Mutating a nanobody against an Mss4-like protein

The target is an Mss4-like protein from Plectosphaerella: MAALIARCYCGDTTVTLPNTPKTASRCNCSFCARAGAVWAYFPAGTLRIEAKSGRNAASTDGTRSHYFCGRCGMHTHGDIPNYGNSTEEQGGRVEKVNLNMVDHLDWTTVTVEDVDGKNLW

The starting nanobody, numbered sequentially, is: QVQLQESGGGLVQPGGSLTLSCAASGYTDGILAMGWFRQAPGKENEGVAAIRTRGGITTYADSVKGRFTISRDNAKDTVYLRMNSLKPEDTAIYYCASLSLDLREQYLTQYWGQGTQVTVSS

The two are predicted to dock like this:
């Protein structure tokens, strides 16, 4: 299976994906719309991340992480709690990558699901 | 796939109360949040209330704060919307929705119920 590389504009942050996602999510909430993000989700530990100057635009409650390059400002990846865990105290995390950071992605192979975060989520 | 079944709608007088419920079934392991949207005739869909699976954090539209309460039972697959002090402008079809993460398919999506009518007649 082909590995993909997502990178910020300046190259200081790279994220290696183990496979090409066939589906992705676009949230219309204030943060995601401004970040220009189309997210693909991965189990923790499957992305290889190298970030020389990365910073975290954490959510207000600190539970969600949105990493961006401290040099060029691009939002490249993040992680959220795995809320689907039946024991909330033992929940792991789920990683995500902004597919707009992937060079030469063939968008005709990716189905993008819209999520209405603006009005509720 | 997640299936959502609403119940509890009906006709009520202004100032009255109703409780809606929504039971989720199917692949529920990835449900991150559940909530309620509503649509009145001739109006856009409006978010009403949501509750996150982890931590039970709730959000409410400004128009319903102090009057509506969302809760989730211990099983985590059923949510309730207790609606107090109902007004004619609360008249709408109320839809249950889930925000669901599917790691096998690597995406986040929404599922919707069929809707239940709430009518507050003056």
């Amino acid at each position: 299976m082909a590995a993909l590389i997502a990178r910020c504009y300046c190259g200081d942050t790279t994220v290696t994906l183990p496979n090409t996602p066939k589906t992705a999510s676009r949230c219309n909430c204030s943060f995601c719309a401004r970040a220009g993000a189309v997210w693909a989700y991965f189990p923790a530990g499957t992305l290889r991340i190298e970030a020389k100057s990365g910073r975290n635009a954490a959510s207000t409650d600190g539970t969600r992480s949105h990493y961006f390059c401290g040099r060029c400002g691009m939002h490249t990846h993040g992680d959220i709690p795995n809320y689907g865990n039946s024991t909330e105290e033992q929940g792991g995390r789920v990683e995500k990558v902004n597919l707009n950071m992937v060079d030469h992605l063939d968008w005709t192979t990716v189905t993008v699901e819209d999520v209405d975060g603006k009005n509720l989520w | 796939q997640v299936q959502l079944q609403e119940s509890g709608g009906g006709l009520v007088q202004p100032g009255g109360s109703l409780t809606l419920s929504c039971a989720a079934s199917g692949y529920t392991d990835g449900i991150l949040a559940m909530g309620w949207f509503r649509q009145a005739p001739g109006k856009e869909n409006e978010g009403v209330a949501a509750i996150r699976t982890r931590g039970g954090i709730t959000t409410y539209a400004d128009s319903v704060k102090g009057r509506f309460t969302i809760s989730r039972d211990n099983a985590k697959d059923t949510v309730y919307l207790r609606m107090n002090s109902l007004k004619p402008e609360d008249t709408a079809i109320y839809y249950c929705a889930s925000l669901s993460l599917d790691l096998r398919e690597q995406y986040l999506t929404q599922y919707w119920g069929q809707g239940t009518q709430v009518t507050v007649s003056s």

All structures and binding outcomes here come from computation, not experiment.

Trial 1 applies R54L, I57D and L103K to the starting nanobody, the initial template, and predicted binding is weaker. In CDR3, L103 lies against target Y41, F42 and V94. Lysine trades this hydrophobic patch for a hydrogen bond to target N82, probably a poor exchange, though the CDR2 mutations may contribute.

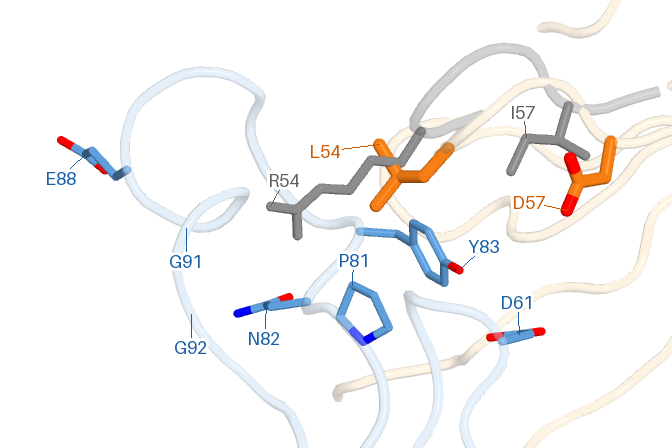
R54L and I57D near target D61, P81 and Y83, with old side chains gray, new ones orange and target residues blue. Each close-up shows one of several predicted models, with close polar atoms joined by dashes; the description keeps to bonds found in a majority of the models.

Trial 2 makes L101I, E105R and Q106N in CDR3 and scores above the template, replacing it. Residue 106 keeps its backbone pairing with target Y41, while the shorter amide exchanges a hydrogen bond to target N19 for one to the Y41 backbone, plausibly securing the loop against that strand. Contacts at 101 and 105 change little.

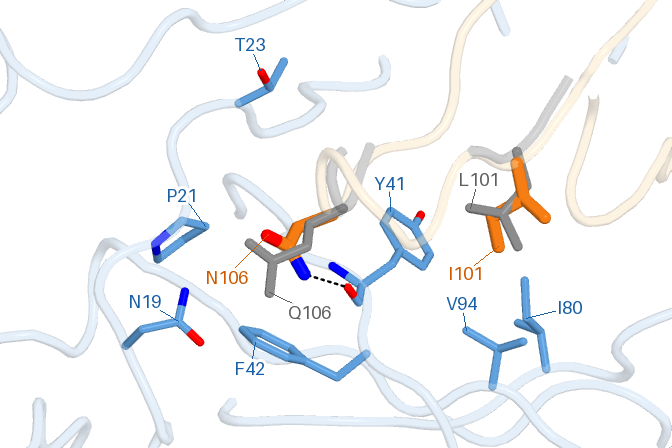
Q106N and L101I near target N19, Y41 and V94.

Trial 3 combines L32I, A50L, R54L and Y107R. Predicted binding is stronger, and this becomes the template. In CDR3, R107 forms a salt bridge with target E113 that tyrosine cannot make. In CDR2, L54 reaches target T63 and E88 as well as Y83. Either gain could matter, but neither is tested alone.

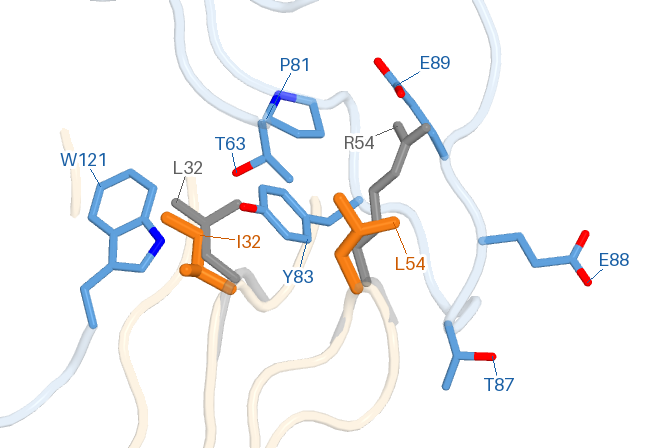
R54L and L32I near target T63, Y83 and E88.

Trial 4, with I31V, R52F and L103N, is predicted to be very damaging and yields no reliable complex. Asparagine probably suits the hydrophobic patch around target F42 poorly, and removing R52 from beside the like-charged target R64 does not rescue the design.

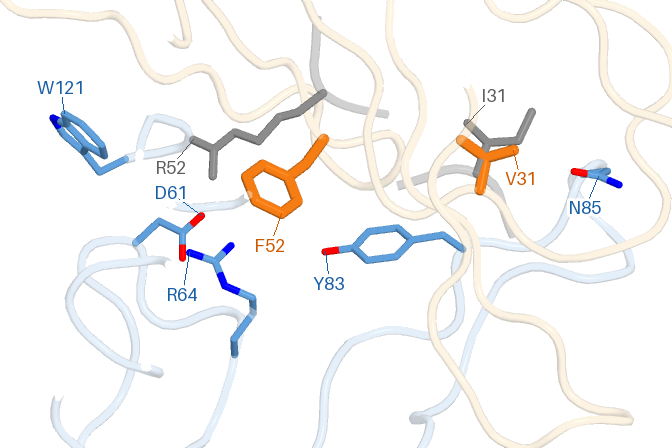
R52F and I31V near target D61, R64 and Y83.

Trial 5 introduces I101A, L103R and N106R, which are expected to hurt greatly. The nanobody cannot be placed with confidence. Alanine may be too short to reach target I80 and V94, and both arginines bring charge to largely nonpolar sites.

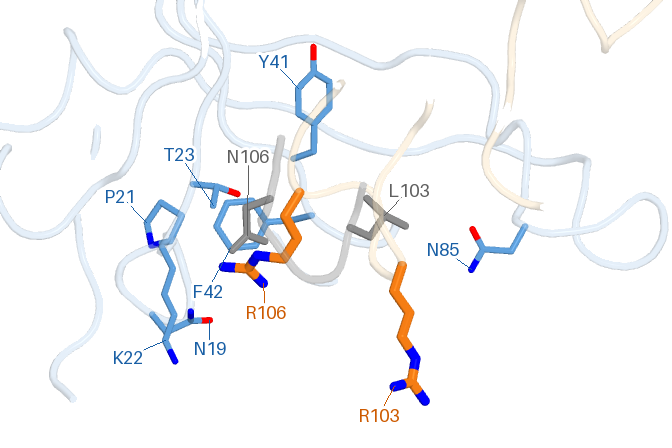
N106R and L103R near target P21, Y41 and F42.

Trial 6 tests R52W, L54R and L108E and scores far below the template. E108 hydrogen-bonds to target Y41, but the nanobody shifts, R54 only grazes the target, and the salt bridge from R107 to target E113 disappears. The new bond apparently cannot offset these losses.

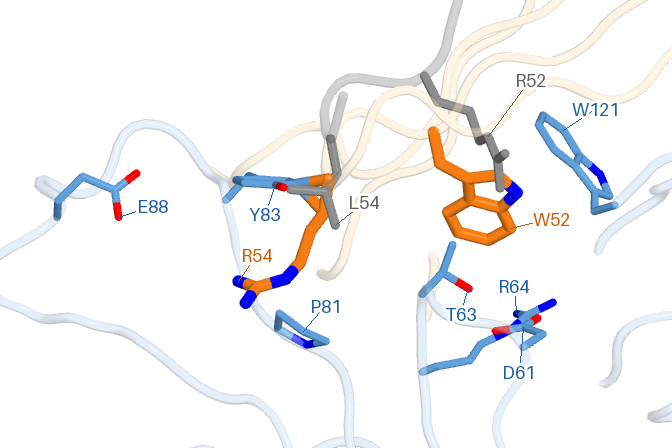
L54R and R52W near target T63, R64 and Y83.

In trial 7, the predicted effect of L50F, N106V, L108F and Q110K is strongly negative. No dependable model emerges, but valine cannot make asparagine's side-chain hydrogen bond, and the phenylalanines may crowd target W121 and Y41.

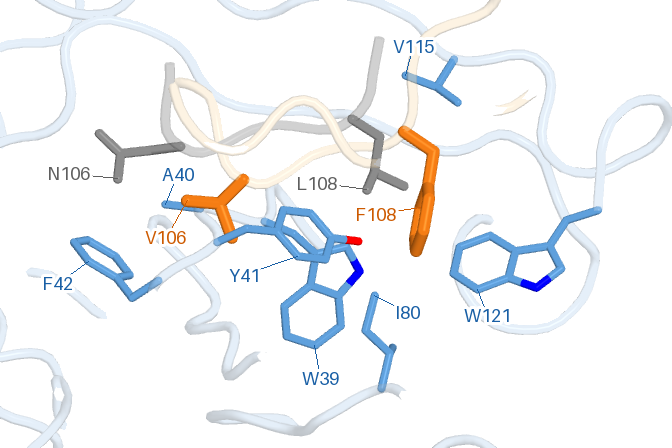
N106V and L108F, overlaid on the template's pose, near target Y41, F42 and V115.

Trial 8 makes I31T, L54I and L108R, and predicted binding is much weaker, with the geometry unresolved. Putting a charge where leucine rests against target Y41 is one possible cause; altered branching at 54, beside target Y83, is another.

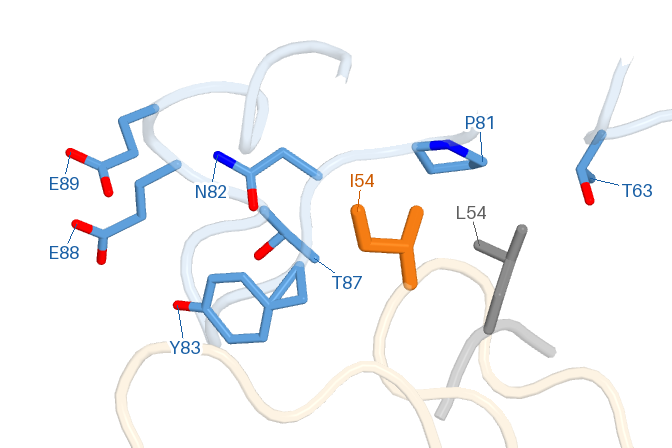
L54I near target T63, Y83 and E88.

Trial 9, with L50A, T53I and N106Q, is predicted to be tolerated, scoring about level with the template, which is retained. Q106 recovers its hydrogen bond to target N19 and preserves the backbone pairing. A50 touches target L120 instead of W121, and I53 still meets target Y83. These exchanges may be minor or may cancel out.

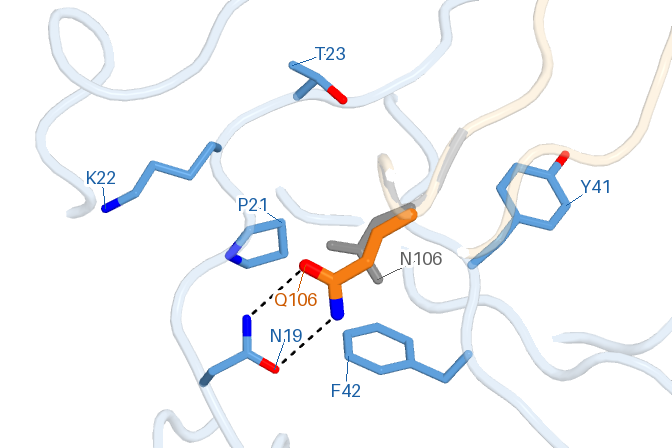
N106Q near target N19, P21 and Y41.

Trial 10 brings in G30L, I32M, L54R and Q110I, together expected to hurt. R54 gains hydrogen bonds to the backbone of target N82 and Y83 but lacks leucine's contacts with T63 and E88. I110 cannot hydrogen-bond to the target D116 backbone as glutamine does, which may add to the cost.

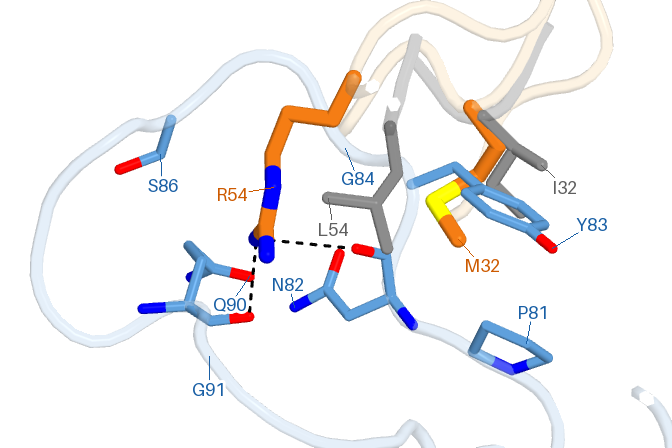
L54R and I32M near target N82 and Y83, with the template overlaid on the new pose.

Trial 11 combines A33V, G55N, N106L and L108N and scores far below the template, without a trustworthy structure. It removes a hydrogen-bonding amide at 106 and a hydrophobic side chain at 108, probably mismatching both with target Y41.

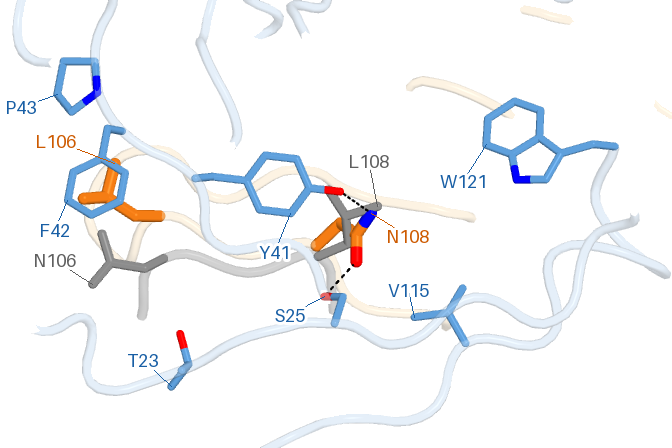
N106L and L108N near target S25, Y41 and F42.

With L54V, L103F, N106F and R107N in trial 12, predicted binding is much weaker. F103 retains leucine's partners, but F106 loses the side-chain bond to target Y41, and V54 no longer reaches target T63 or E88. N107 hydrogen-bonds to target S25 and E113, perhaps an inadequate substitute for the salt bridge, even though R105 now pairs with E113.

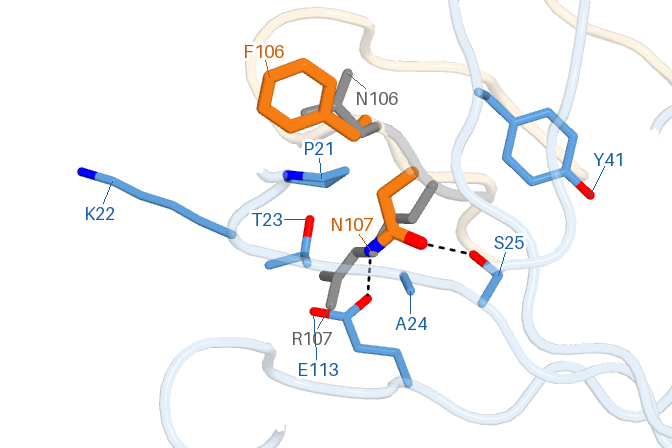
N106F and R107N near target S25, Y41 and E113.

Trial 13 tests I32E, G55A, L103H and L108R, and the predicted effect is strongly negative. The binding mode is uncertain, but three hydrophobic side chains facing target Y83 or Y41 become polar or charged, which likely makes them costlier to bury.

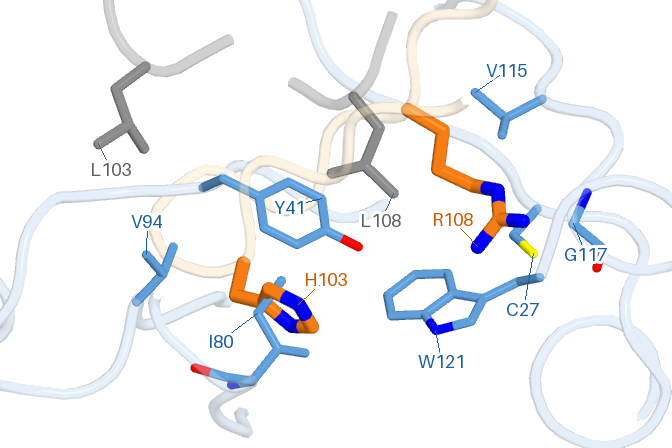
L103H and L108R, overlaid on the template's pose, near target Y41, V94 and V115.

Trial 14 makes G55Q, I101V, L103H and Q110V, a set predicted to be very damaging, with no credible complex. G55 pairs its backbone with target T87, possibly in a conformation that favors glycine. Histidine also brings polarity to the hydrophobic patch, and V110 lacks the amide that bonds to target D116.

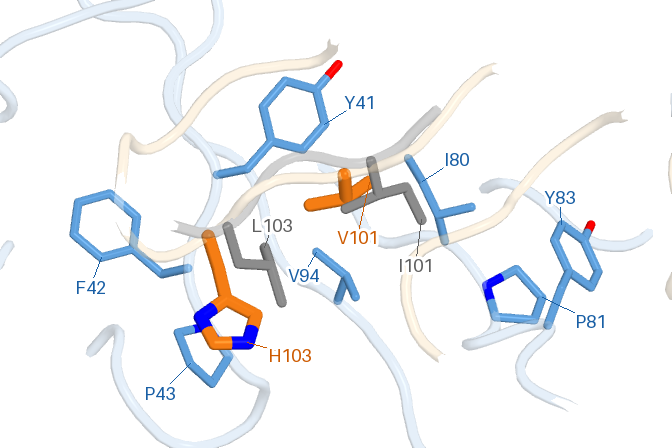
L103H and I101V near target F42, I80 and V94.

In trial 15, R52S, N106R, R107G and L108S are expected to hurt severely. The new contacts cannot be assigned, but the mutations replace three consecutive CDR3 side chains that engage target Y41, F42 and E113, presumably loosening the loop's hold.

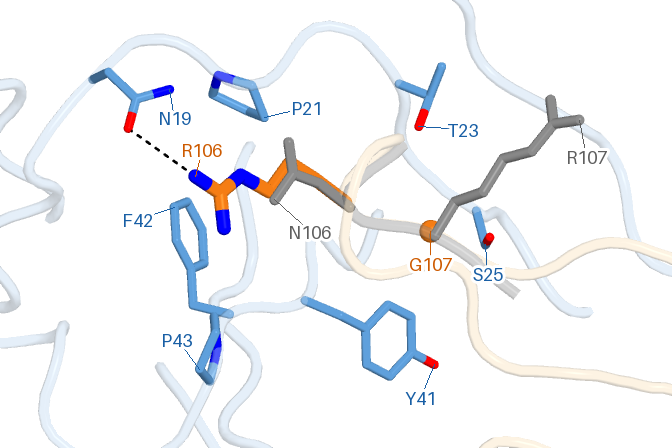
N106R and R107G near target T23, Y41 and F42.

Trial 16 introduces G30R, R52E and R107K and scores far below the template. E52 forms a salt bridge with target R64 but sits near the like-charged D61, and K107 keeps the bridge to target E113. Nanobody L99 and Q110 lose touch with target V115, yet the contacts do not fully explain so large a drop.

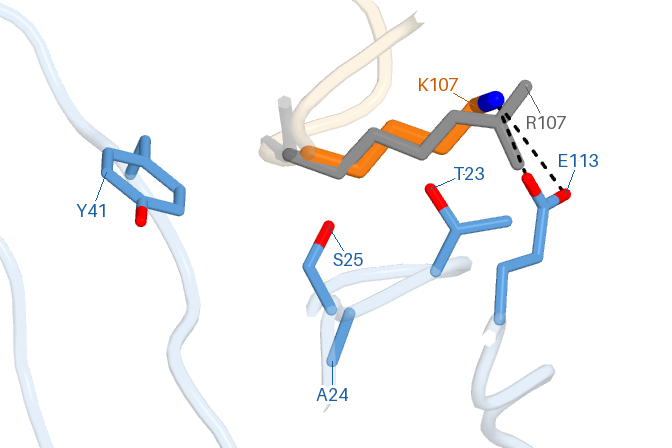
R107K near target T23, A24 and E113.

Trial 17 applies I32L, L50Y, S98K and R107G, and predicted binding is weaker. Y50 adds a hydrogen bond to the backbone of target W121, but G107 gives up the salt bridge to target E113, and L32 leaves target Y83. Together with lost packing against target V115, these changes seem to outweigh the gains.

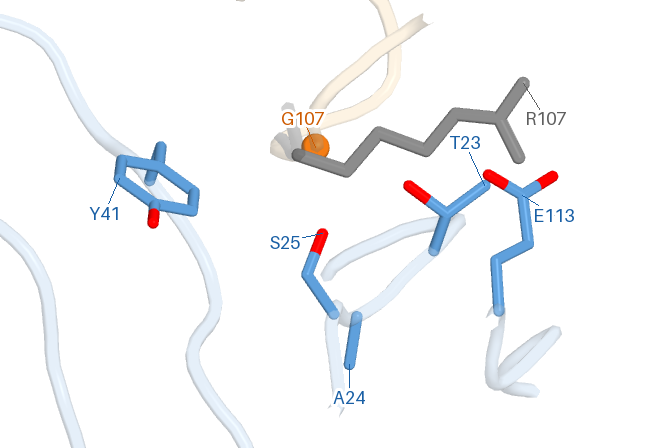
R107G near target T23, S25 and E113.

The best design is the template from trial 3, carrying L32I, A50L, R54L, L101I, E105R, Q106N and Y107R. Its predicted binding is far stronger than that of the starting nanobody, and its interface is modelled with moderate confidence.

Its sequence is: QVQLQESGGGLVQPGGSLTLSCAASGYTDGIIAMGWFRQAPGKENEGVALIRTLGGITTYADSVKGRFTISRDNAKDTVYLRMNSLKPEDTAIYYCASLSIDLRRNRLTQYWGQGTQVTVSS

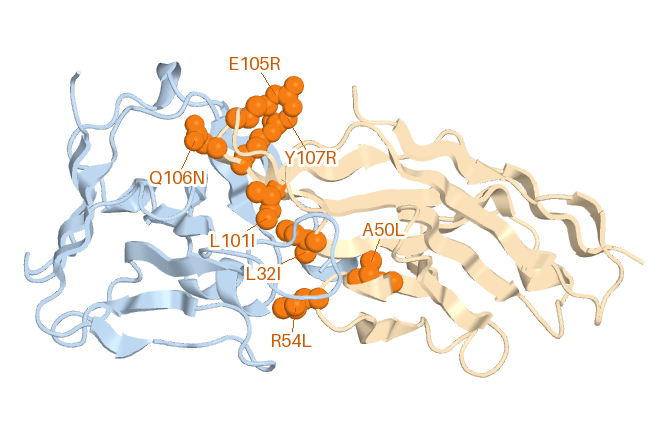
The final complex, with the target pale blue, the nanobody pale orange and side chains that differ from the start as orange spheres.

The predictions favor a binder whose CDR3 carries the interface around target Y41, although mutations are always tested in groups, so each preference is an inference. They favor aliphatic side chains at 101, 103 and 108, covering target I80, V94, F42 and Y41, and an amide at 106, where the backbone pairs with the target strand. Arginine at 107 complements target E113, and glutamine at 110 bonds to the target D116 backbone. Nonpolar residues at 32 and 54 add support against target Y83, as do those at 50 and 99 against target W121, while glycine at 55 pairs with target T87.

The predictions disfavor polar or charged replacements for L103 and L108, loss of the amide at 106 or 110, and any side chain tried at 55. They also caution against fixing an apparent flaw by eye: nanobody R52 sits near a like charge, yet every design that replaces it scores far below the template.